# Side-chain recognition between a nanobody and MacpA

The site on MacpA, a protein from Pseudomonadota, posed a problem of mixed chemistry. Its largely helical surface placed nonpolar side chains beside polar groups and exposed backbone. A binder had to cover the former without depriving the latter of hydrogen bonds.

Target sequence: MNPERRNMYMEEIYTFVVSTLASSCKVQPGDIEPTTNLFADLGIDSVDFLDAVFCIEKHYDIRIPVGQWMSAVNEGNAAMTDYFVMEHFVAQIAARAAASA

Starting nanobody sequence: EVQLVESGGGLVQPGGSLRLSCAASGFTFSSYYMSWVRQAPGKGLEWIGRIYTDGSTEYNPSLKSLVTISRDNSKNTLYLQMNSLRAEDTATYYCATEWKNDNRYFLAYWGQGTTVTVSS

Co-folded model of the target and the binder:
Amino acid sequence: MNPERRNMYMEEIYTFVVSTLASSCKVQPGDIEPTTNLFADLGIDSVDFLDAVFCIEKHYDIRIPVGQWMSAVNEGNAAMTDYFVMEHFVAQIAARAAASA
Amino acid sequence: EVQLVESGGGLVQPGGSLRLSCAASGFTFSSYYMSWVRQAPGKGLEWIGRIYTDGSTEYNPSLKSLVTISRDNSKNTLYLQMNSLRAEDTATYYCATEWKNDNRYFLAYWGQGTTVTVSS
Repeated sequence: MNPERRNMYMEEIYTFVVSTLASSCKVQPGDIEPTTNLFADLGIDSVDFLDAVFCIEKHYDIRIPVGQWMSAVNEGNAAMTDYFVMEHFVAQIAARAAASA
Repeated sequence: EVQLVESGGGLVQPGGSLRLSCAASGFTFSSYYMSWVRQAPGKGLEWIGRIYTDGSTEYNPSLKSLVTISRDNSKNTLYLQMNSLRAEDTATYYCATEWKNDNRYFLAYWGQGTTVTVSS
């Protein structure tokens, strides 16, 4: 995949994830930036977050392994920020969407 | 590998009752808070309630009179008892693990769901 097509694809994913989070989690799209911590900065409810995850998984026909991420955090092998800062979250989705295609 | 498998869904008449089960494997079931959530057709997820490791429960206030959550740690099984079912209770029902971090509850793993249809 050439760099320009990859950049356009990443921007499309980012835009979709912003829209989905705003809808499912009842936050303003303008409050979401690449460095935003989804839970600490926005206070997103975990049930609403799961709703957004379901929408994203359905849209890209992928699995987002939130359980694995949470287990790694709980075991001290990762930080919440490794997965739930917006740019990191989008990168995880993009990688899986590319592998699925 | 963590697995949660819901069962017990089906077609039920209005006013009826139904008990859903969730079989858990791949983790220490007794160490996790567990919850039920549901998704009605065309709607977002709705939290039903949580059961703590000591067996105490907390419910969505709008559903409190209709549901009872229980667990059997010896069988690694979570249950949802539903009574006086109405058409608006038609949904896919999911069990999920929860854990608490920094005063927040996080849904981590969830099953594939079991479908309940309440039809006259």

Residues are numbered sequentially along each chain, without an antibody numbering scheme. All structures and binding outcomes described here were predicted by computation, and none was measured.

In the starting model, the nanobody's framework residues L45, W47, Y94 and W110 covered a patch around target V47, L50 and F54. Its third complementarity-determining loop, CDR3, reached across to target F39, M70 and M80. Each mutant was made from the working design, the best sequence up to that point, and compared with it.

1. Y105H was predicted to be severely damaging. The binder's Y105, in CDR3, had only grazed target S46, and the histidine mutant could not be placed reliably on MacpA. So slight an original contact did not explain the loss.

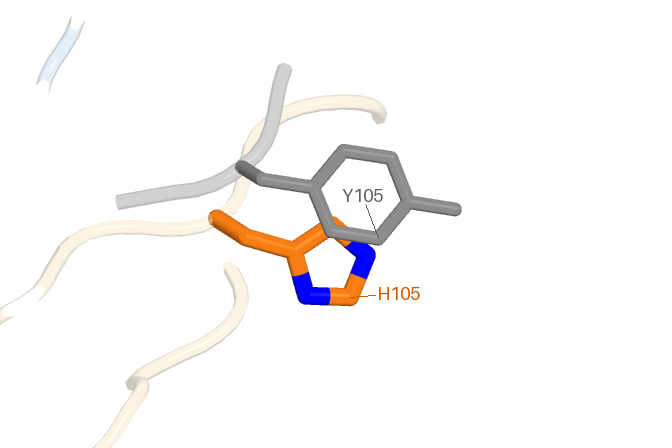
Y105H, with the old side chain gray and the new one orange; target residues, blue in close-ups, are too distant to appear here. The close-ups each come from a single predicted structure, whose polar contacts are dashed; some don't hold up in repeat predictions, and the text doesn't count them.

2. Y109T, also in CDR3, was predicted to be damaging. The tyrosine had rested against target G67 and formed hydrogen bonds to S71 and the backbone of G67 and Q68. Threonine was probably too short to cover this stretch, although the mutant's position remained uncertain.

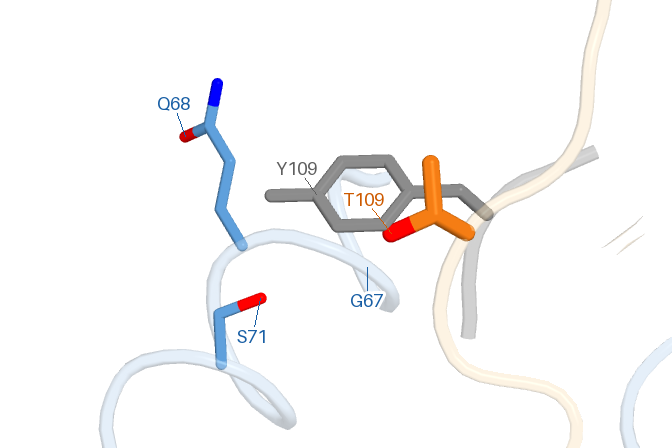
Y109T beside target G67, Q68 and S71.

3. For F106Y, the prediction was severely damaging. This CDR3 phenylalanine had lain against target F39, M70 and M80, and no dependable complex emerged with tyrosine. The added hydroxyl may have been costly to bury among these nonpolar side chains.

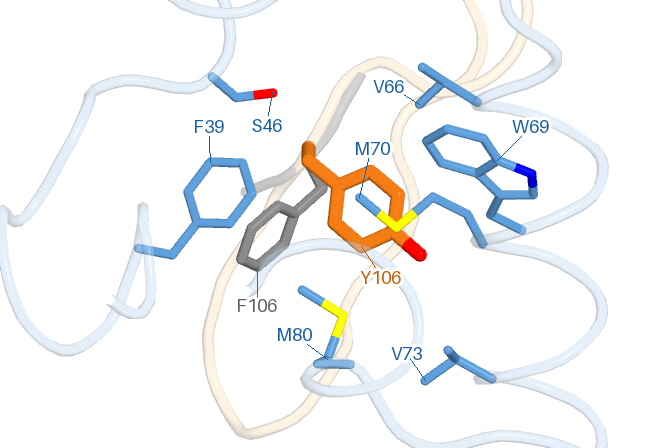
F106Y laid onto the earlier design's pose, among target residues including F39, M70 and M80.

4. Y109S had a damaging effect on predicted binding. Serine made only marginal contact with target G67 and kept none of the tyrosine's hydrogen bonds. A hydroxyl on a short side chain apparently could not stand in for the whole aromatic residue.

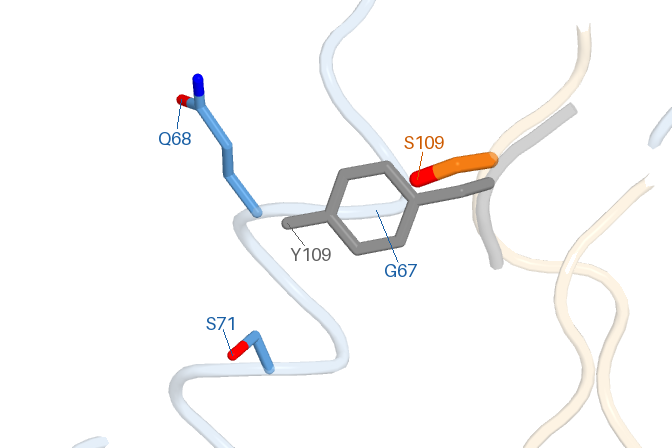
Y109S near target G67, Q68 and S71.

5. W99F was predicted to be advantageous and entered the working design. At this CDR3 position, tryptophan had contacted target M70 and V73, whereas phenylalanine met M70 and N74. The smaller, wholly nonpolar ring may have fitted more comfortably against the helix.

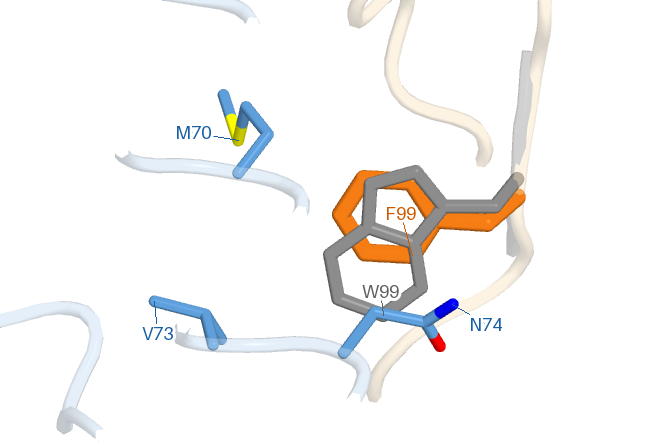
W99F with target M70, V73 and N74.

6. F106W was severely damaging in the prediction. Tryptophan still reached target F39, M70 and M80, but binder A108 lost its packing against M70. The larger ring may have kept its own partners at the expense of the neighbouring loop's fit.

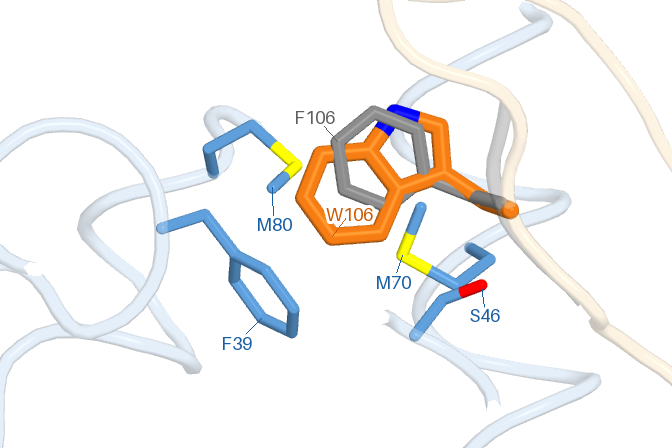
F106W among target F39, S46, M70 and M80.

7. F99Y was predicted to be strongly damaging. Both rings lay against target M70 and N74, and binder Y105 even gained a backbone hydrogen bond to target S46. The contacts did not account for the result, though stripping water from the new hydroxyl was one possible cost.

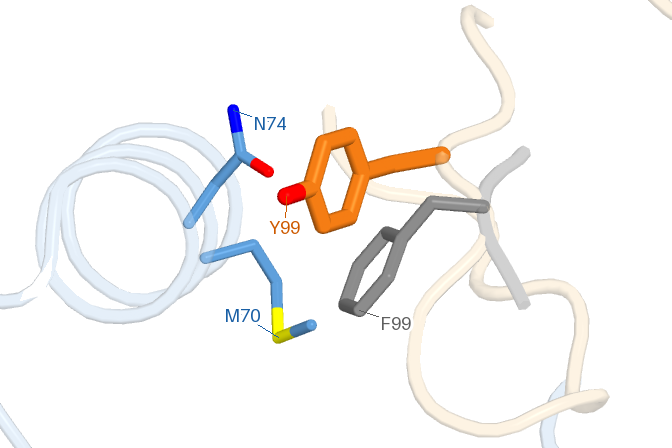
F99Y beside target M70 and N74.

8. N101I, in CDR3, was predicted to be highly advantageous and was carried forward with W99F. Asparagine had scarcely reached target M80, whereas isoleucine packed against both V73 and M80. Binder F99 also gained contact with target S71. Replacing the amide with a branched hydrocarbon probably completed a nonpolar cluster.

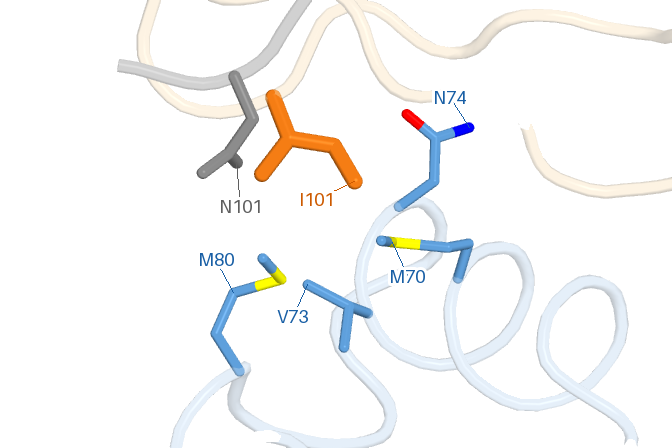
N101I with target M70, V73, N74 and M80.

9. Y109F was predicted to be tolerated, with no clear change, and was not adopted. In the working design, tyrosine now lay against target G67 and Q68 and hydrogen-bonded to the G67 backbone. Phenylalanine preserved only the packing, suggesting that the ring mattered more than the hydrogen bond.

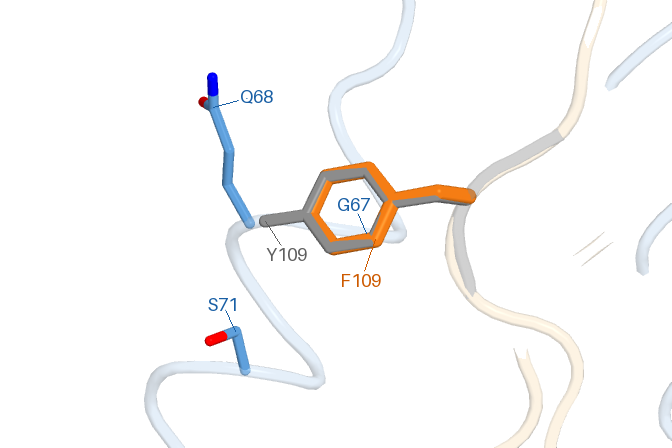
Y109F alongside target G67, Q68 and S71.

10. With Y109Q, the predicted effect was severely damaging. Glutamine retained contact with target G67 but lost both the backbone hydrogen bond and the packing on Q68. A flexible, polar chain seemed a poor substitute for a flat ring over the surface left open by glycine.

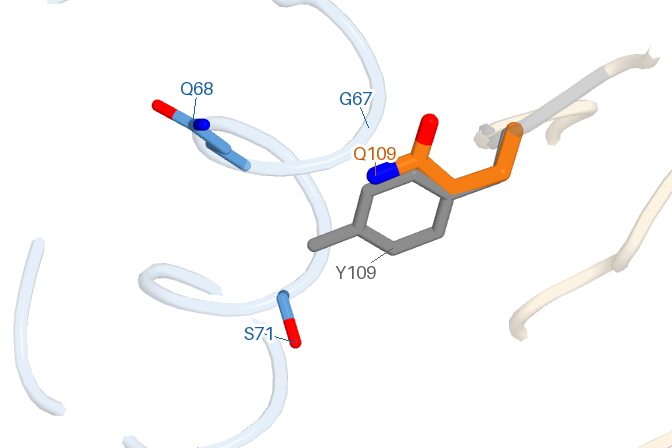
Y109Q near target G67, Q68 and S71.

11. A108F was predicted to be highly damaging. Contact with target M70 survived, but the main-chain hydrogen bond between this CDR3 position and target G67 disappeared. Binder Q39, I101 and L107 also lost contacts with target D51, V73 and L50, respectively. The bulky ring probably prevented the close approach that alanine allowed.

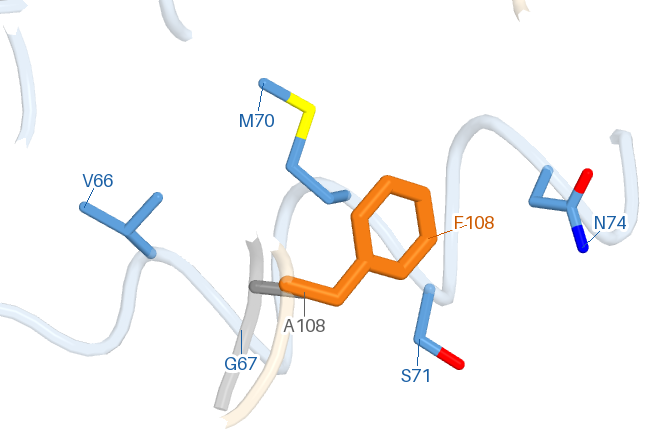
A108F among target V66, G67, M70, S71 and N74.

12. F106P came out as severely damaging to predicted binding. Proline touched target M70 but lost F39 and M80, and binder R104 lost its hydrogen bond to the target I44 backbone. New contacts from binder I101 and Y109 did not compensate. Proline probably underfilled the site while constraining the loop.

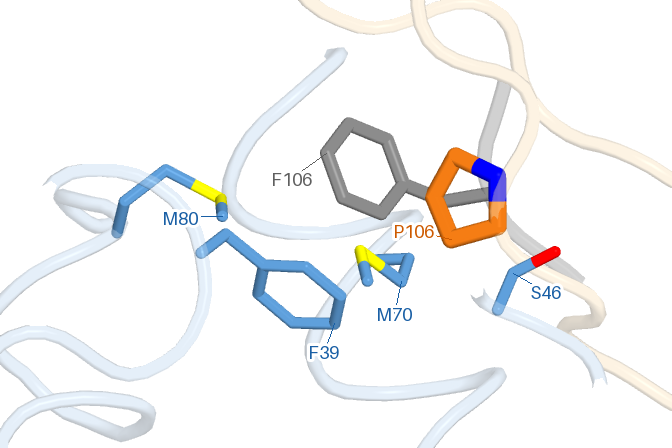
F106P with target F39, S46, M70 and M80.

13. I101L was predicted to be damaging. Leucine kept target M80 but no longer reached V73, and binder F99, A108 and Y109 also lost contacts along that helix. Since the two side chains are isomers, the position of the branch appeared to matter.

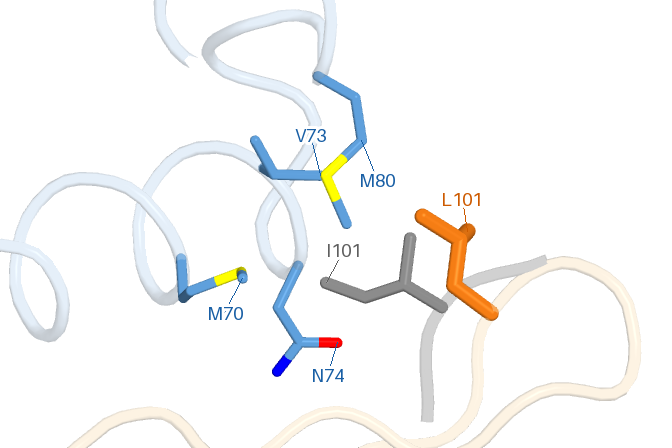
I101L beside target M70, V73, N74 and M80.

14. F106I was tolerated in the prediction, about level with the working design, which kept phenylalanine. Isoleucine held target F39 and M70 but not M80. Binder I101 gained contacts with target M70 and N74, while binder R104 gained packing on target F39 and lost its bond to I44. Aromaticity seemed dispensable given suitable nonpolar bulk.

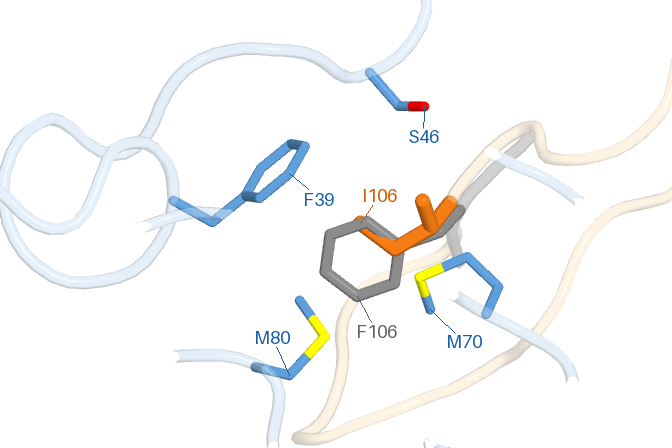
F106I among target F39, S46, M70 and M80.

15. For I101M, the computed effect was damaging. Methionine reached target V73 and M80 as isoleucine had, yet binder F99, L107 and Y109 lost interactions with target S71, L50 and G67, respectively. The longer, more flexible chain may have supported the loop less well.

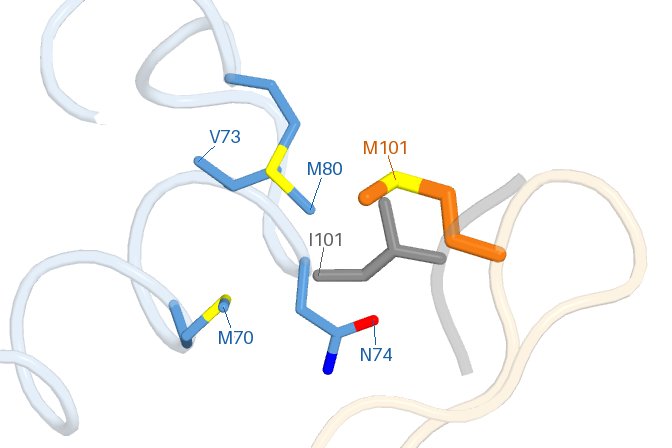
I101M near target M70, V73, N74 and M80.

16. R104F was predicted to be strongly damaging. This CDR3 arginine had hydrogen-bonded to the backbone of target F39 and I44, whereas phenylalanine merely brushed F39. The exposed backbone apparently called for hydrogen-bond donors, which a phenyl ring lacks.

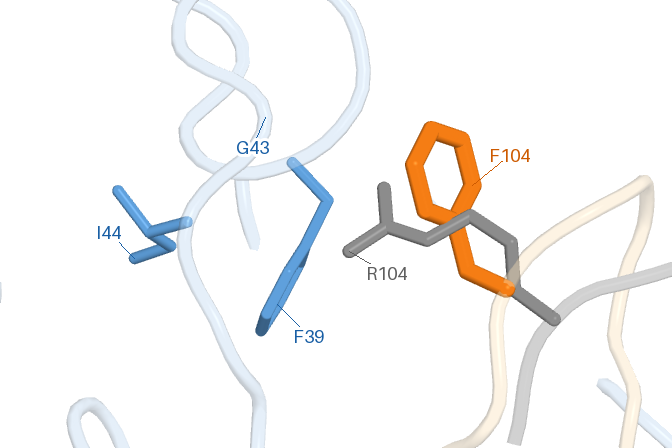
R104F with target F39, G43 and I44.

17. L107F was predicted to be tolerated but essentially neutral, so leucine stayed. Both residues covered target V47 and L50 from CDR3. A backbone hydrogen bond to target S46 gave way to packing, while binder Y105 gained a bond to S46 and binder Y109 gained bonds to target Q68 and S71. These exchanges may have balanced out.

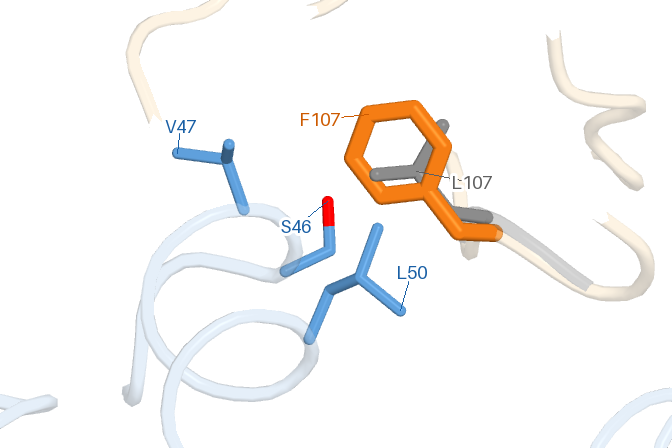
L107F beside target S46, V47 and L50.

18. F106T was damaging according to the prediction. Threonine retained only target M70, and binder R104 lost its bond to target I44, although binder I101 and Y109 gained contacts. The small, polar side chain probably left target F39 and M80 poorly covered.

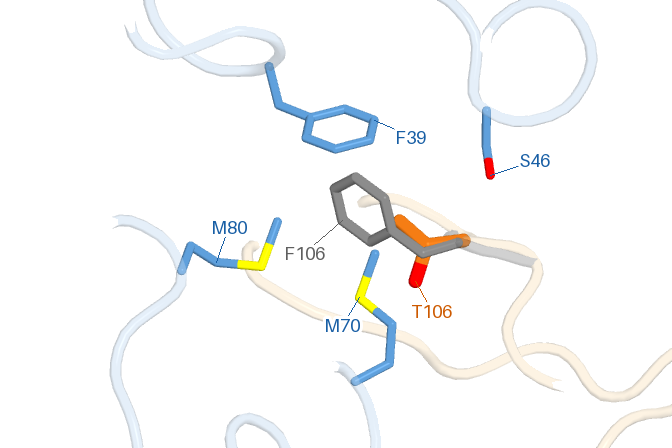
F106T with target F39, S46, M70 and M80.

19. F99H was predicted to be severely damaging. Phenylalanine had packed against target M70, S71 and N74, while histidine only skimmed M70 and S71. Added contacts from binder I101 and Y109 did not offset this, consistent with a preference for a nonpolar ring here.

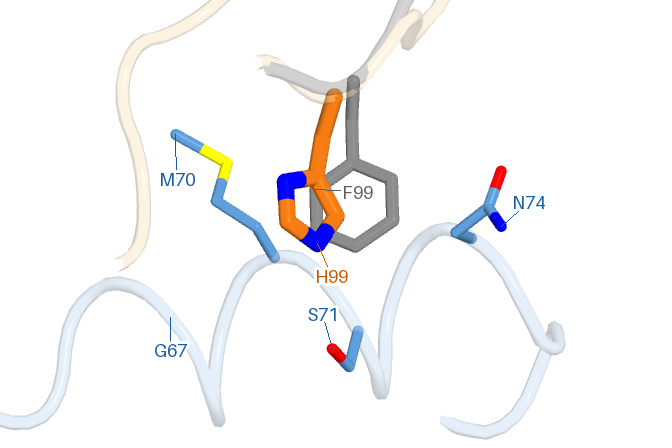
F99H near target G67, M70, S71 and N74.

The best design overall was W99F+N101I. Its predicted binding ranked far above that of the starting nanobody, and its interface was modelled with confidence.

Final sequence: EVQLVESGGGLVQPGGSLRLSCAASGFTFSSYYMSWVRQAPGKGLEWIGRIYTDGSTEYNPSLKSLVTISRDNSKNTLYLQMNSLRAEDTATYYCATEFKIDNRYFLAYWGQGTTVTVSS

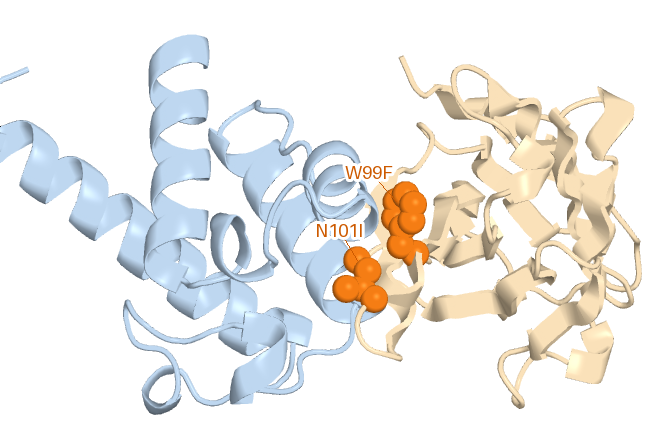
The whole final complex, with MacpA pale blue, the nanobody pale orange and the W99F+N101I side chains as orange spheres.

The predictions favored a binder that covered target F39, M70, V73 and M80 with closely fitted nonpolar side chains. In CDR3 this meant phenylalanine at 99, isoleucine at 101, and phenylalanine or isoleucine at 106. They also favored leucine or phenylalanine at 107 over target V47 and L50, and an aromatic ring at 109 over target G67 and Q68.

Hydrogen bonds bordered this packing, with binder R104 reaching the target backbone and the small A108 pairing its main chain with target G67. In the framework, L45, W47, Y94 and W110 covered the adjoining nonpolar patch and Q39 bonded to target D51, though no mutant tested these positions.

The predictions disfavored polar groups at binder positions 99, 101 and 106, oversized rings at 99 and 106, bulk at 108, and small or flexible polar residues at 109. They also weighed against phenylalanine in place of R104 and histidine in place of Y105. Hydrophobicity alone was insufficient, since even leucine and methionine fell short of isoleucine at 101.